# Reworking an antibody interface against a DNA repair methyltransferase

The starting design is an antibody Fv modelled against a patch of helices and loops on methylated-DNA--protein-cysteine methyltransferase, from candidate-phyla bacteria. Every structure and outcome here is computed, and none is measured.

Target sequence: MNKKSFKDKVLEIVANIPKGSTMTYKEVAIAAKSPRAFRAVGTIMAHNFNPKIPCHRVIKSSGQIGNYNRGGERKKQAILKQEKAI

Starting design: VH: EVQLVQSGAEVKKPGSSVKVSCKASGGIFGFNFYSWVRQAPGQGLEWMGGIFLLVDVTNYAQKFQGRVTITADESTSTAYMELSSLRSEDTAVYYCARLPWPYNSTAIWGQGTLVTVSS VL: NFMLTQPHSVSESPGKTVTISCTRSSGSIGSDYVYWYQQRPGSAPTTVIYRNDVRASGVPDRFSGSIDSSSNSASLTISGLKTEDEADYYCQSSQFYLFLYVFGGGTKLTVL

Predicted starting complex, target first:
Amino acid sequence: MNKKSFKDKVLEIVANIPKGSTMTYKEVAIAAKSPRAFRAVGTIMAHNFNPKIPCHRVIKSSGQIGNYNRGGERKKQAILKQEKAI
Amino acid sequence: EVQLVQSGAEVKKPGSSVKVSCKASGGIFGFNFYSWVRQAPGQGLEWMGGIFLLVDVTNYAQKFQGRVTITADESTSTAYMELSSLRSEDTAVYYCARLPWPYNSTAIWGQGTLVTVSS
Amino acid sequence: NFMLTQPHSVSESPGKTVTISCTRSSGSIGSDYVYWYQQRPGSAPTTVIYRNDVRASGVPDRFSGSIDSSSNSASLTISGLKTEDEADYYCQSSQFYLFLYVFGGGTKLTVL
């Protein structure tokens, strides 16, 4: 029986967010079948430095951009605008 | 841009089964929640169930539990709905749709497939 | 687990305003987003409003959506009615955490 860790599920979900789309931390947690674990999603995103995982496409439920470990909120916002996701 | 193209109309006898296909193009196939929604003549839209490969979810409306089977083939980007033990009241247009999930997505609808169940 | 109830039909004259209600039977209307679809005869539905009050691309600004917690309902409002607005309209909501969806019964809009 194959079991993916929560971290692996989160990274796979985020890897599949297309350019021009976003998900909230809460939505990623729901998709990973741990709907209350959205803070853990945030921690996983903060510690992920693999540039092939589009962490910038994960935002807050309020619609606020949120922090970004590769240049902060301003850079995250700029990337999302360039992708036409916001 | 996701587009959904469904298989053609079918005529079936009571007691038989029908399997309708829905081929998706555009986007990442597993990232979308593909639903089946039917509409009997002169009636409203009725959600039957759906499949979301990335999340490993296949869900059915309680009314159809036991008679409907929804599957998907990622290699062909095609979702399927099979309805068994057909009755005359199953005569309807069957739509495949990507219904909103995540919250930012909008619905995308296939063209519909008419299934007629007659003796 | 819940139903969405719409009036069977509404009618109004060109240029006037119509409101189509969508009432949730149990749980709060605010628990999940409401979506509105337009369907013309022989055609698949198309999205008019998503996430309660956001117009879909290409939808005129005379279409609007709203939520009313006190009546536990959503509404689609169409101002400046045109004959081309004559169609069936459906609301839709969900149990988002459970990946379950619910449609309202539909409302036939006649523009006379």

Binder residues carry H: for the heavy chain or L: for the light chain, and target residues have no prefix. Numbering is sequential along each chain.

In CDR-H1, H:Phe31 lies against Asn16, Ile17, Pro18 and Met23. CDR-H2 reaches Ile13, Asn16, Ala31 and Lys33. CDR-H3 lays H:Trp101 across Met23, Glu27, Ile30 and Ala31 and makes hydrogen bonds to Thr22 and Glu27. From CDR-L3, the rings of L:Phe96, L:Tyr97 and L:Phe99 gather around Ile30. This design is the first running best, and each trial builds on the running best of the moment.

## 1. H:Asn104Leu and L:Tyr97Gly

H:Asn104 hydrogen-bonds to Thr22, while L:Tyr97 hydrogen-bonds to Lys26 and rests against Lys26, Ile30 and Pro35. With both swaps, the binder is predicted to bind far more weakly than the running best.

The variant has no reliable pose. Leucine's side chain cannot hydrogen-bond and glycine removes the whole ring, so either swap could be responsible.

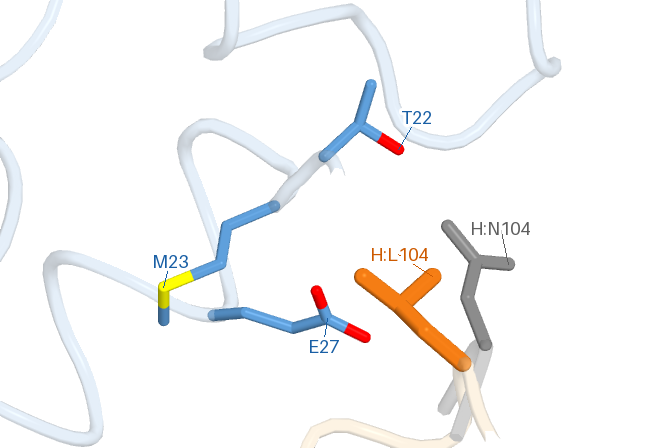
H:Asn104Leu overlaid on the earlier pose, with the old side chain gray, the new one orange, and target residues Thr22, Met23 and Glu27 blue. Each close-up shows one of several predicted models, with close polar atoms joined by dashes; only those that persist from model to model count as bonds in the text.

## 2. H:Trp101His

H:Trp101 spans Met23, Glu27, Ile30 and Ala31. Under the swap to histidine, the interface is expected to become much weaker.

The binder can no longer be placed with confidence. Histidine is smaller and more polar, and probably cannot cover this largely nonpolar surface as tryptophan does.

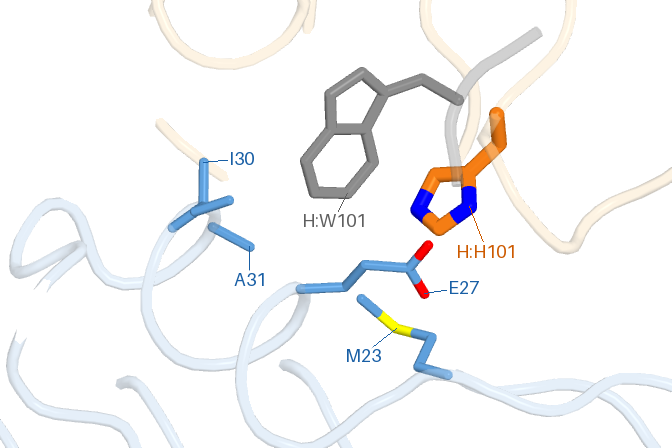
H:Trp101His overlaid on the earlier pose, beside Met23, Glu27, Ile30 and Ala31.

## 3. H:Phe31Tyr and H:Asp56Glu

H:Phe31 touches Asn16, Ile17, Pro18 and Met23, and H:Asp56 makes a backbone hydrogen bond to Lys33. Together, the swaps give a large predicted regression from the running best.

No dependable pose emerges. Both changes are chemically modest, an added hydroxyl and an added methylene, but their effects cannot be separated here.

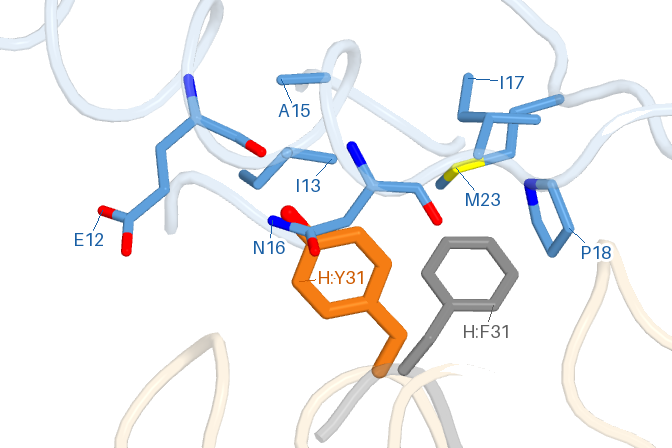
H:Phe31Tyr overlaid on the earlier pose, near Ile13, Asn16, Ile17, Pro18 and Met23.

## 4. H:Phe31Tyr and H:Tyr103Val

The same swap beside Ile17 and Pro18 now accompanies one at H:Tyr103, which leans on Glu27 and makes a backbone hydrogen bond to it. The computed result is weaker binding.

The pose is again uncertain. Two setbacks with H:Phe31Tyr suggest that its hydroxyl fits poorly, although neither trial isolates it.

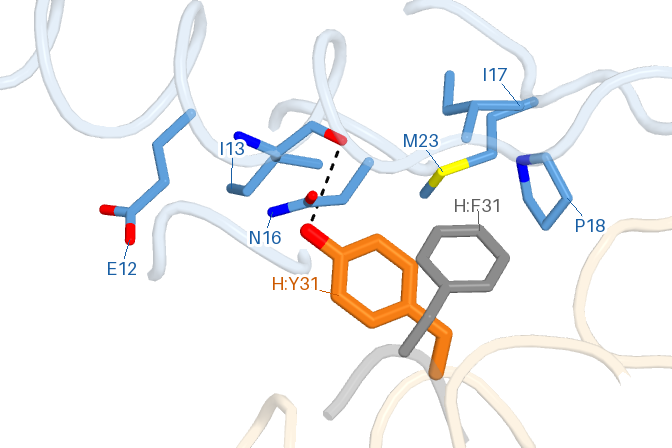
H:Phe31Tyr with Glu12, Ile13, Asn16, Ile17, Pro18 and Met23.

## 5. H:Phe31Leu

Here H:Phe31 changes alone, giving up the ring that meets Asn16, Ile17, Pro18 and Met23. H:Phe31Leu is predicted to weaken binding greatly.

There is no trustworthy pose to inspect. Leucine is also hydrophobic, so the site probably depends on the reach and flat face of phenylalanine as well.

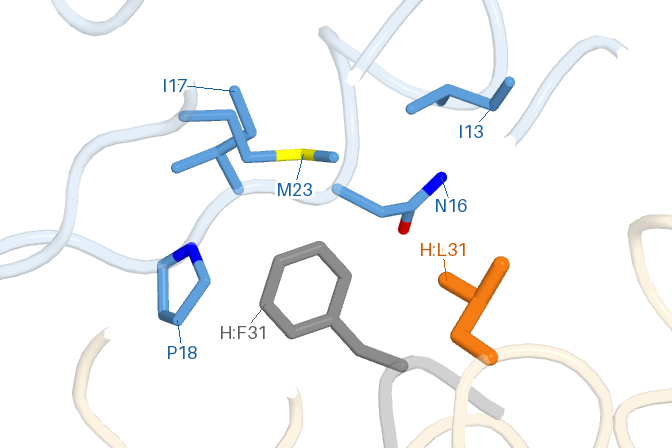
H:Phe31Leu with Ile13, Asn16, Ile17, Pro18 and Met23.

## 6. H:Ser105Leu

H:Ser105, in CDR-H3, has no lasting contact with the target. The leucine variant has higher predicted affinity than the running best, and the swap is carried forward.

Leucine only grazes Ser21. Nearby, H:Asn104 gains a hydrogen bond to the Thr22 backbone, while H:Tyr103 stops packing against Glu27. The benefit may therefore be indirect, arising from how the loop settles.

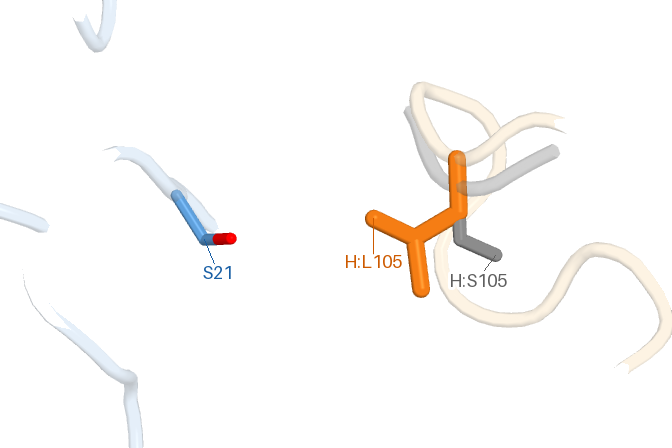
H:Ser105Leu beside Ser21.

## 7. L:Tyr97Glu

In the running best, L:Tyr97 rests on Ile30 and Pro35. With glutamate there, the binder is predicted to bind more strongly, and it becomes the running best.

Glutamate keeps only the Ile30 contact, so the contacts do not explain the gain. Its negative charge may suit nearby Lys26, although no salt bridge appears.

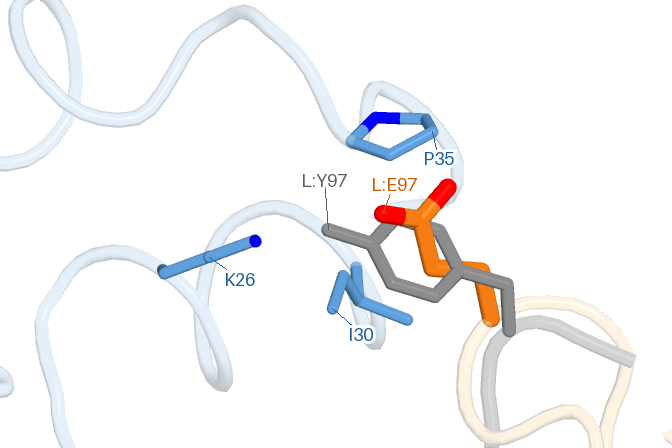
L:Tyr97Glu with Lys26, Ile30 and Pro35.

## 8. L:Phe96Leu

L:Phe96 presses against Glu27 and Ile30. Under the swap to leucine, the modelled interface becomes weaker.

Leucine just brushes Ile30. In the heavy chain, H:Leu54 also loses Ile13 and H:Pro102 loses Glu27. The ring probably both covers the target helix and helps seat the other loops.

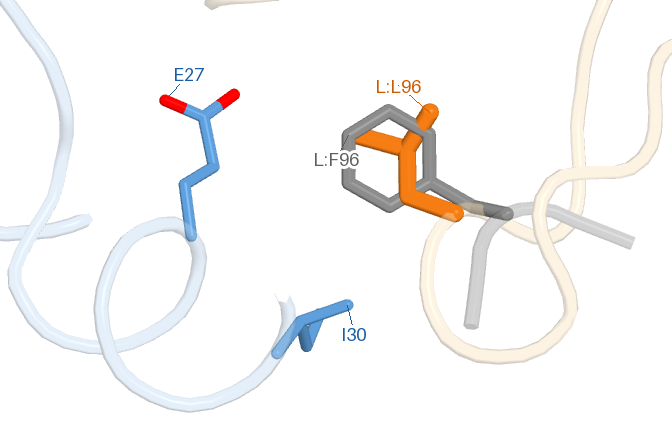
L:Phe96Leu with Glu27 and Ile30.

## 9. H:Phe31Met

Methionine puts a long, flexible side chain where H:Phe31 meets Asn16, Ile17, Pro18 and Met23. The prediction is a steep regression from the running best.

The binder's placement is unresolved. As with leucine, nonpolar character alone seems unable to replace a rigid ring.

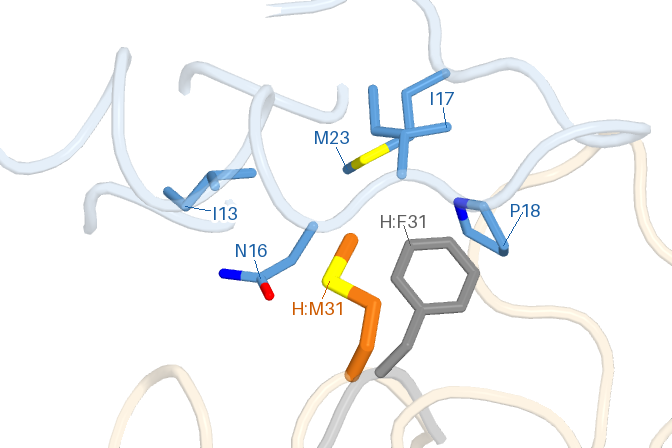
H:Phe31Met with Ile13, Asn16, Ile17, Pro18 and Met23.

## 10. H:Trp101Phe

This swap puts a single ring in place of the double ring lying over Met23, Glu27, Ile30 and Ala31. Computed binding is far weaker.

No convincing pose is found. Phenylalanine is aromatic and nonpolar, so the loss suggests that tryptophan's breadth matters.

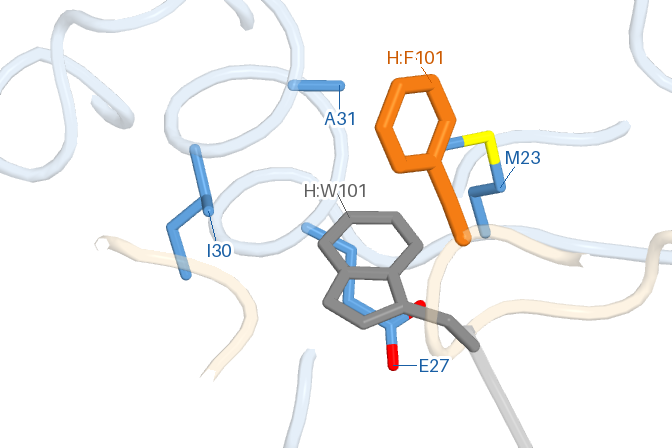
H:Trp101Phe with Met23, Glu27, Ile30 and Ala31.

## 11. H:Phe31His

Histidine offers a smaller, polar ring where H:Phe31 contacts Asn16, Ile17, Pro18 and Met23. H:Phe31His sharply weakens predicted binding.

Histidine touches only Asn16, to which it hydrogen-bonds, and the binder shifts. H:Val55 and H:Val57 gain packing against Lys33, as does H:Tyr103 against Asn16, but H:Leu54 loses Asn16 and H:Trp101 loses Met23 and Glu27. The new contacts apparently cannot repay the lost packing.

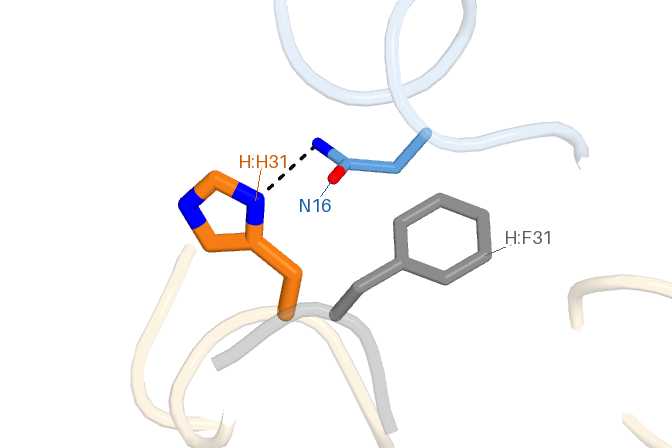
H:Phe31His beside Asn16, with the earlier binder overlaid on the new pose.

## 12. L:Phe96Ser

Small, polar serine replaces the ring that covers Glu27 and Ile30. This variant's expected affinity is far lower than that of the running best.

Its contacts cannot be assigned reliably. Serine fares worse than leucine at this position, consistent with a need for nonpolar bulk.

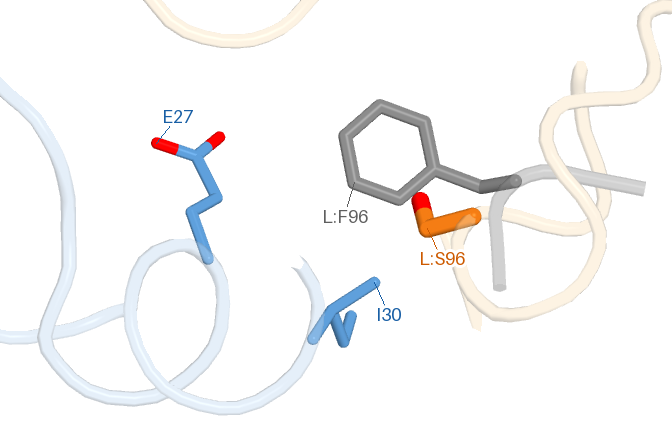
L:Phe96Ser with Glu27 and Ile30.

## 13. H:Gly30Arg and H:Trp101Phe

H:Gly30 makes no regular target contact, whereas H:Trp101 covers Met23, Glu27, Ile30 and Ala31. With both swaps, the binder is predicted to bind much more weakly than the running best.

Arginine forms a salt bridge with Glu12 and lies against Asn16. Phenylalanine reaches only Ile30 and Ala31, H:Asn104 loses its hydrogen bond to Thr22, and L:Phe99 leaves Ile30. Given trial 10, H:Trp101Phe is the likely cause, and the salt bridge does not rescue it.

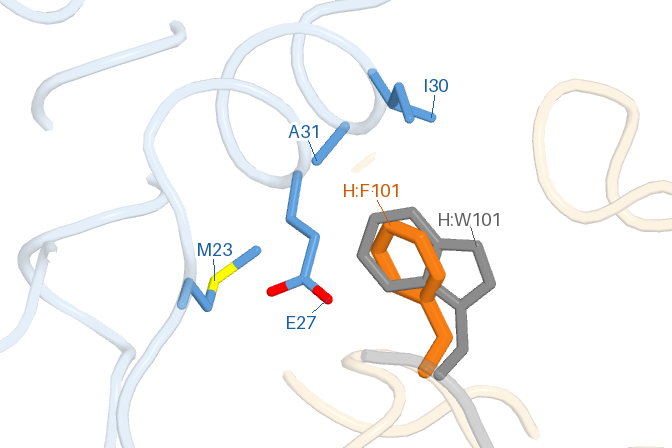
H:Trp101Phe shown with Met23, Glu27, Ile30 and Ala31.

## 14. H:Thr58Ile and H:Tyr103Ser

H:Thr58 has no persistent target contact, and H:Tyr103 now offers only its backbone hydrogen bond to Glu27. Under these swaps, the interface is predicted to become stronger, and both are carried forward.

Serine keeps the backbone bond and adds a side-chain hydrogen bond to Glu27, while isoleucine stays clear of the target. L:Glu97 gains contact with Pro35, and H:Pro102 loses Glu27. A short hydroxyl side chain meeting a carboxylate is a plausible source of the gain, but neither swap is tested alone.

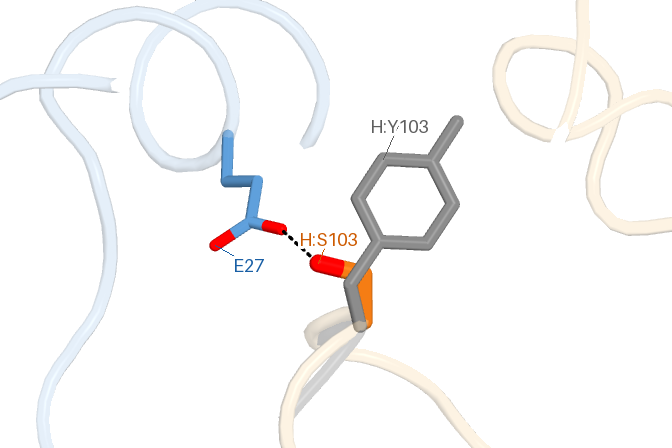
H:Tyr103Ser beside Glu27.

## 15. H:Leu54Gly and H:Pro102His

H:Leu54 sits against Ile13 and Asn16, and H:Pro102 against Met23. The pair of swaps marks a large computed regression from the running best.

The variant finds no well-defined pose. Glycine removes a packing side chain, and replacing proline may loosen CDR-H3 beside H:Trp101. Either or both could account for the loss.

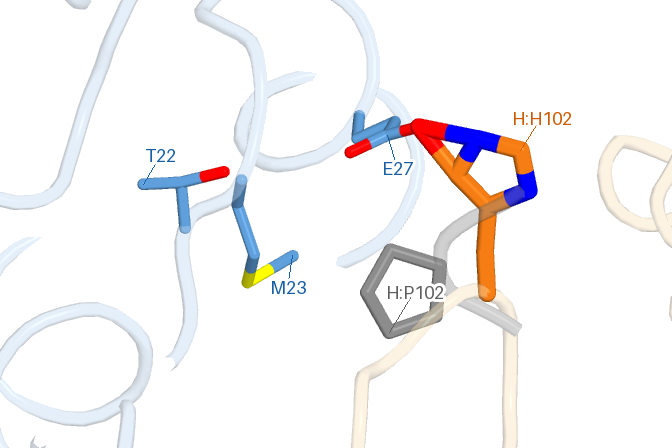
H:Pro102His with Thr22, Met23 and Glu27.

## 16. H:Trp101Phe and L:Phe96Leu

H:Trp101 and L:Phe96 both touch Glu27 and Ile30, and the tryptophan also reaches Met23 and Ala31. Computed binding for the double swap is weaker.

Phenylalanine keeps the tryptophan's partners this time, but leucine only skims Ile30 and L:Glu97 loses it. H:Phe31 trades Ser21 for Asn16, and H:Val55 gains Ile13. Thinner coverage of Ile30 may contribute to the loss. The penalty is milder than for H:Trp101Phe alone, perhaps because the running best has changed since then.

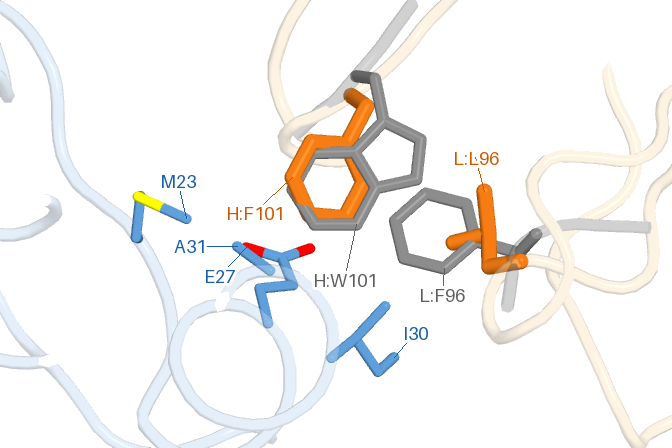
H:Trp101Phe and L:Phe96Leu with Met23, Glu27, Ile30 and Ala31.

## The final design and what the target wants

The best design comes from trial 14 and carries H:Thr58Ile, H:Tyr103Ser, H:Ser105Leu and L:Tyr97Glu. It is predicted to bind far better than the starting design, with moderate confidence in the modelled interface.

Final design: VH: EVQLVQSGAEVKKPGSSVKVSCKASGGIFGFNFYSWVRQAPGQGLEWMGGIFLLVDVINYAQKFQGRVTITADESTSTAYMELSSLRSEDTAVYYCARLPWPSNLTAIWGQGTLVTVSS VL: NFMLTQPHSVSESPGKTVTISCTRSSGSIGSDYVYWYQQRPGSAPTTVIYRNDVRASGVPDRFSGSIDSSSNSASLTISGLKTEDEADYYCQSSQFELFLYVFGGGTKLTVL

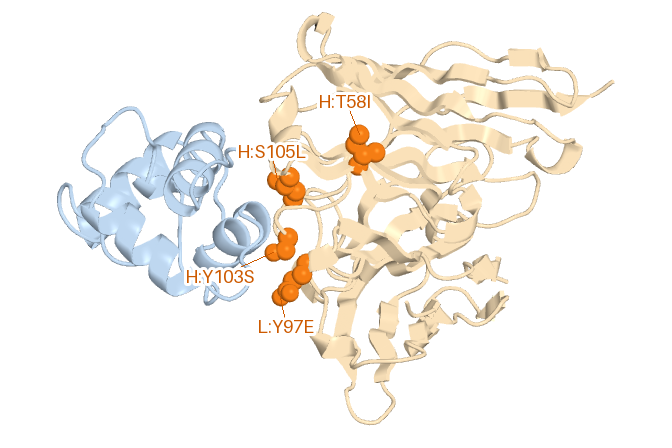
The final complex, with the target pale blue, the binder pale orange and the side chains changed from the start as orange spheres.

The predictions favor an interface carried by large aromatic side chains: H:Phe31 against Ile17, Pro18 and Met23, H:Trp101 across Met23, Glu27, Ile30 and Ala31, and L:Phe96 over Glu27 and Ile30. Every variant that alters one of them loses ground. H:Leu54, H:Pro102 and the Thr22 hydrogen bond from H:Asn104 also look worth keeping, though that evidence comes from paired swaps.

Around this core, the predictions favor leucine at H:105, glutamate at L:97, and a small hydrogen-bond donor facing Glu27 at H:103, tested only alongside isoleucine at H:58. They argue against making the core rings smaller, more flexible or more polar, even when the variant gains a hydrogen bond or a salt bridge in return.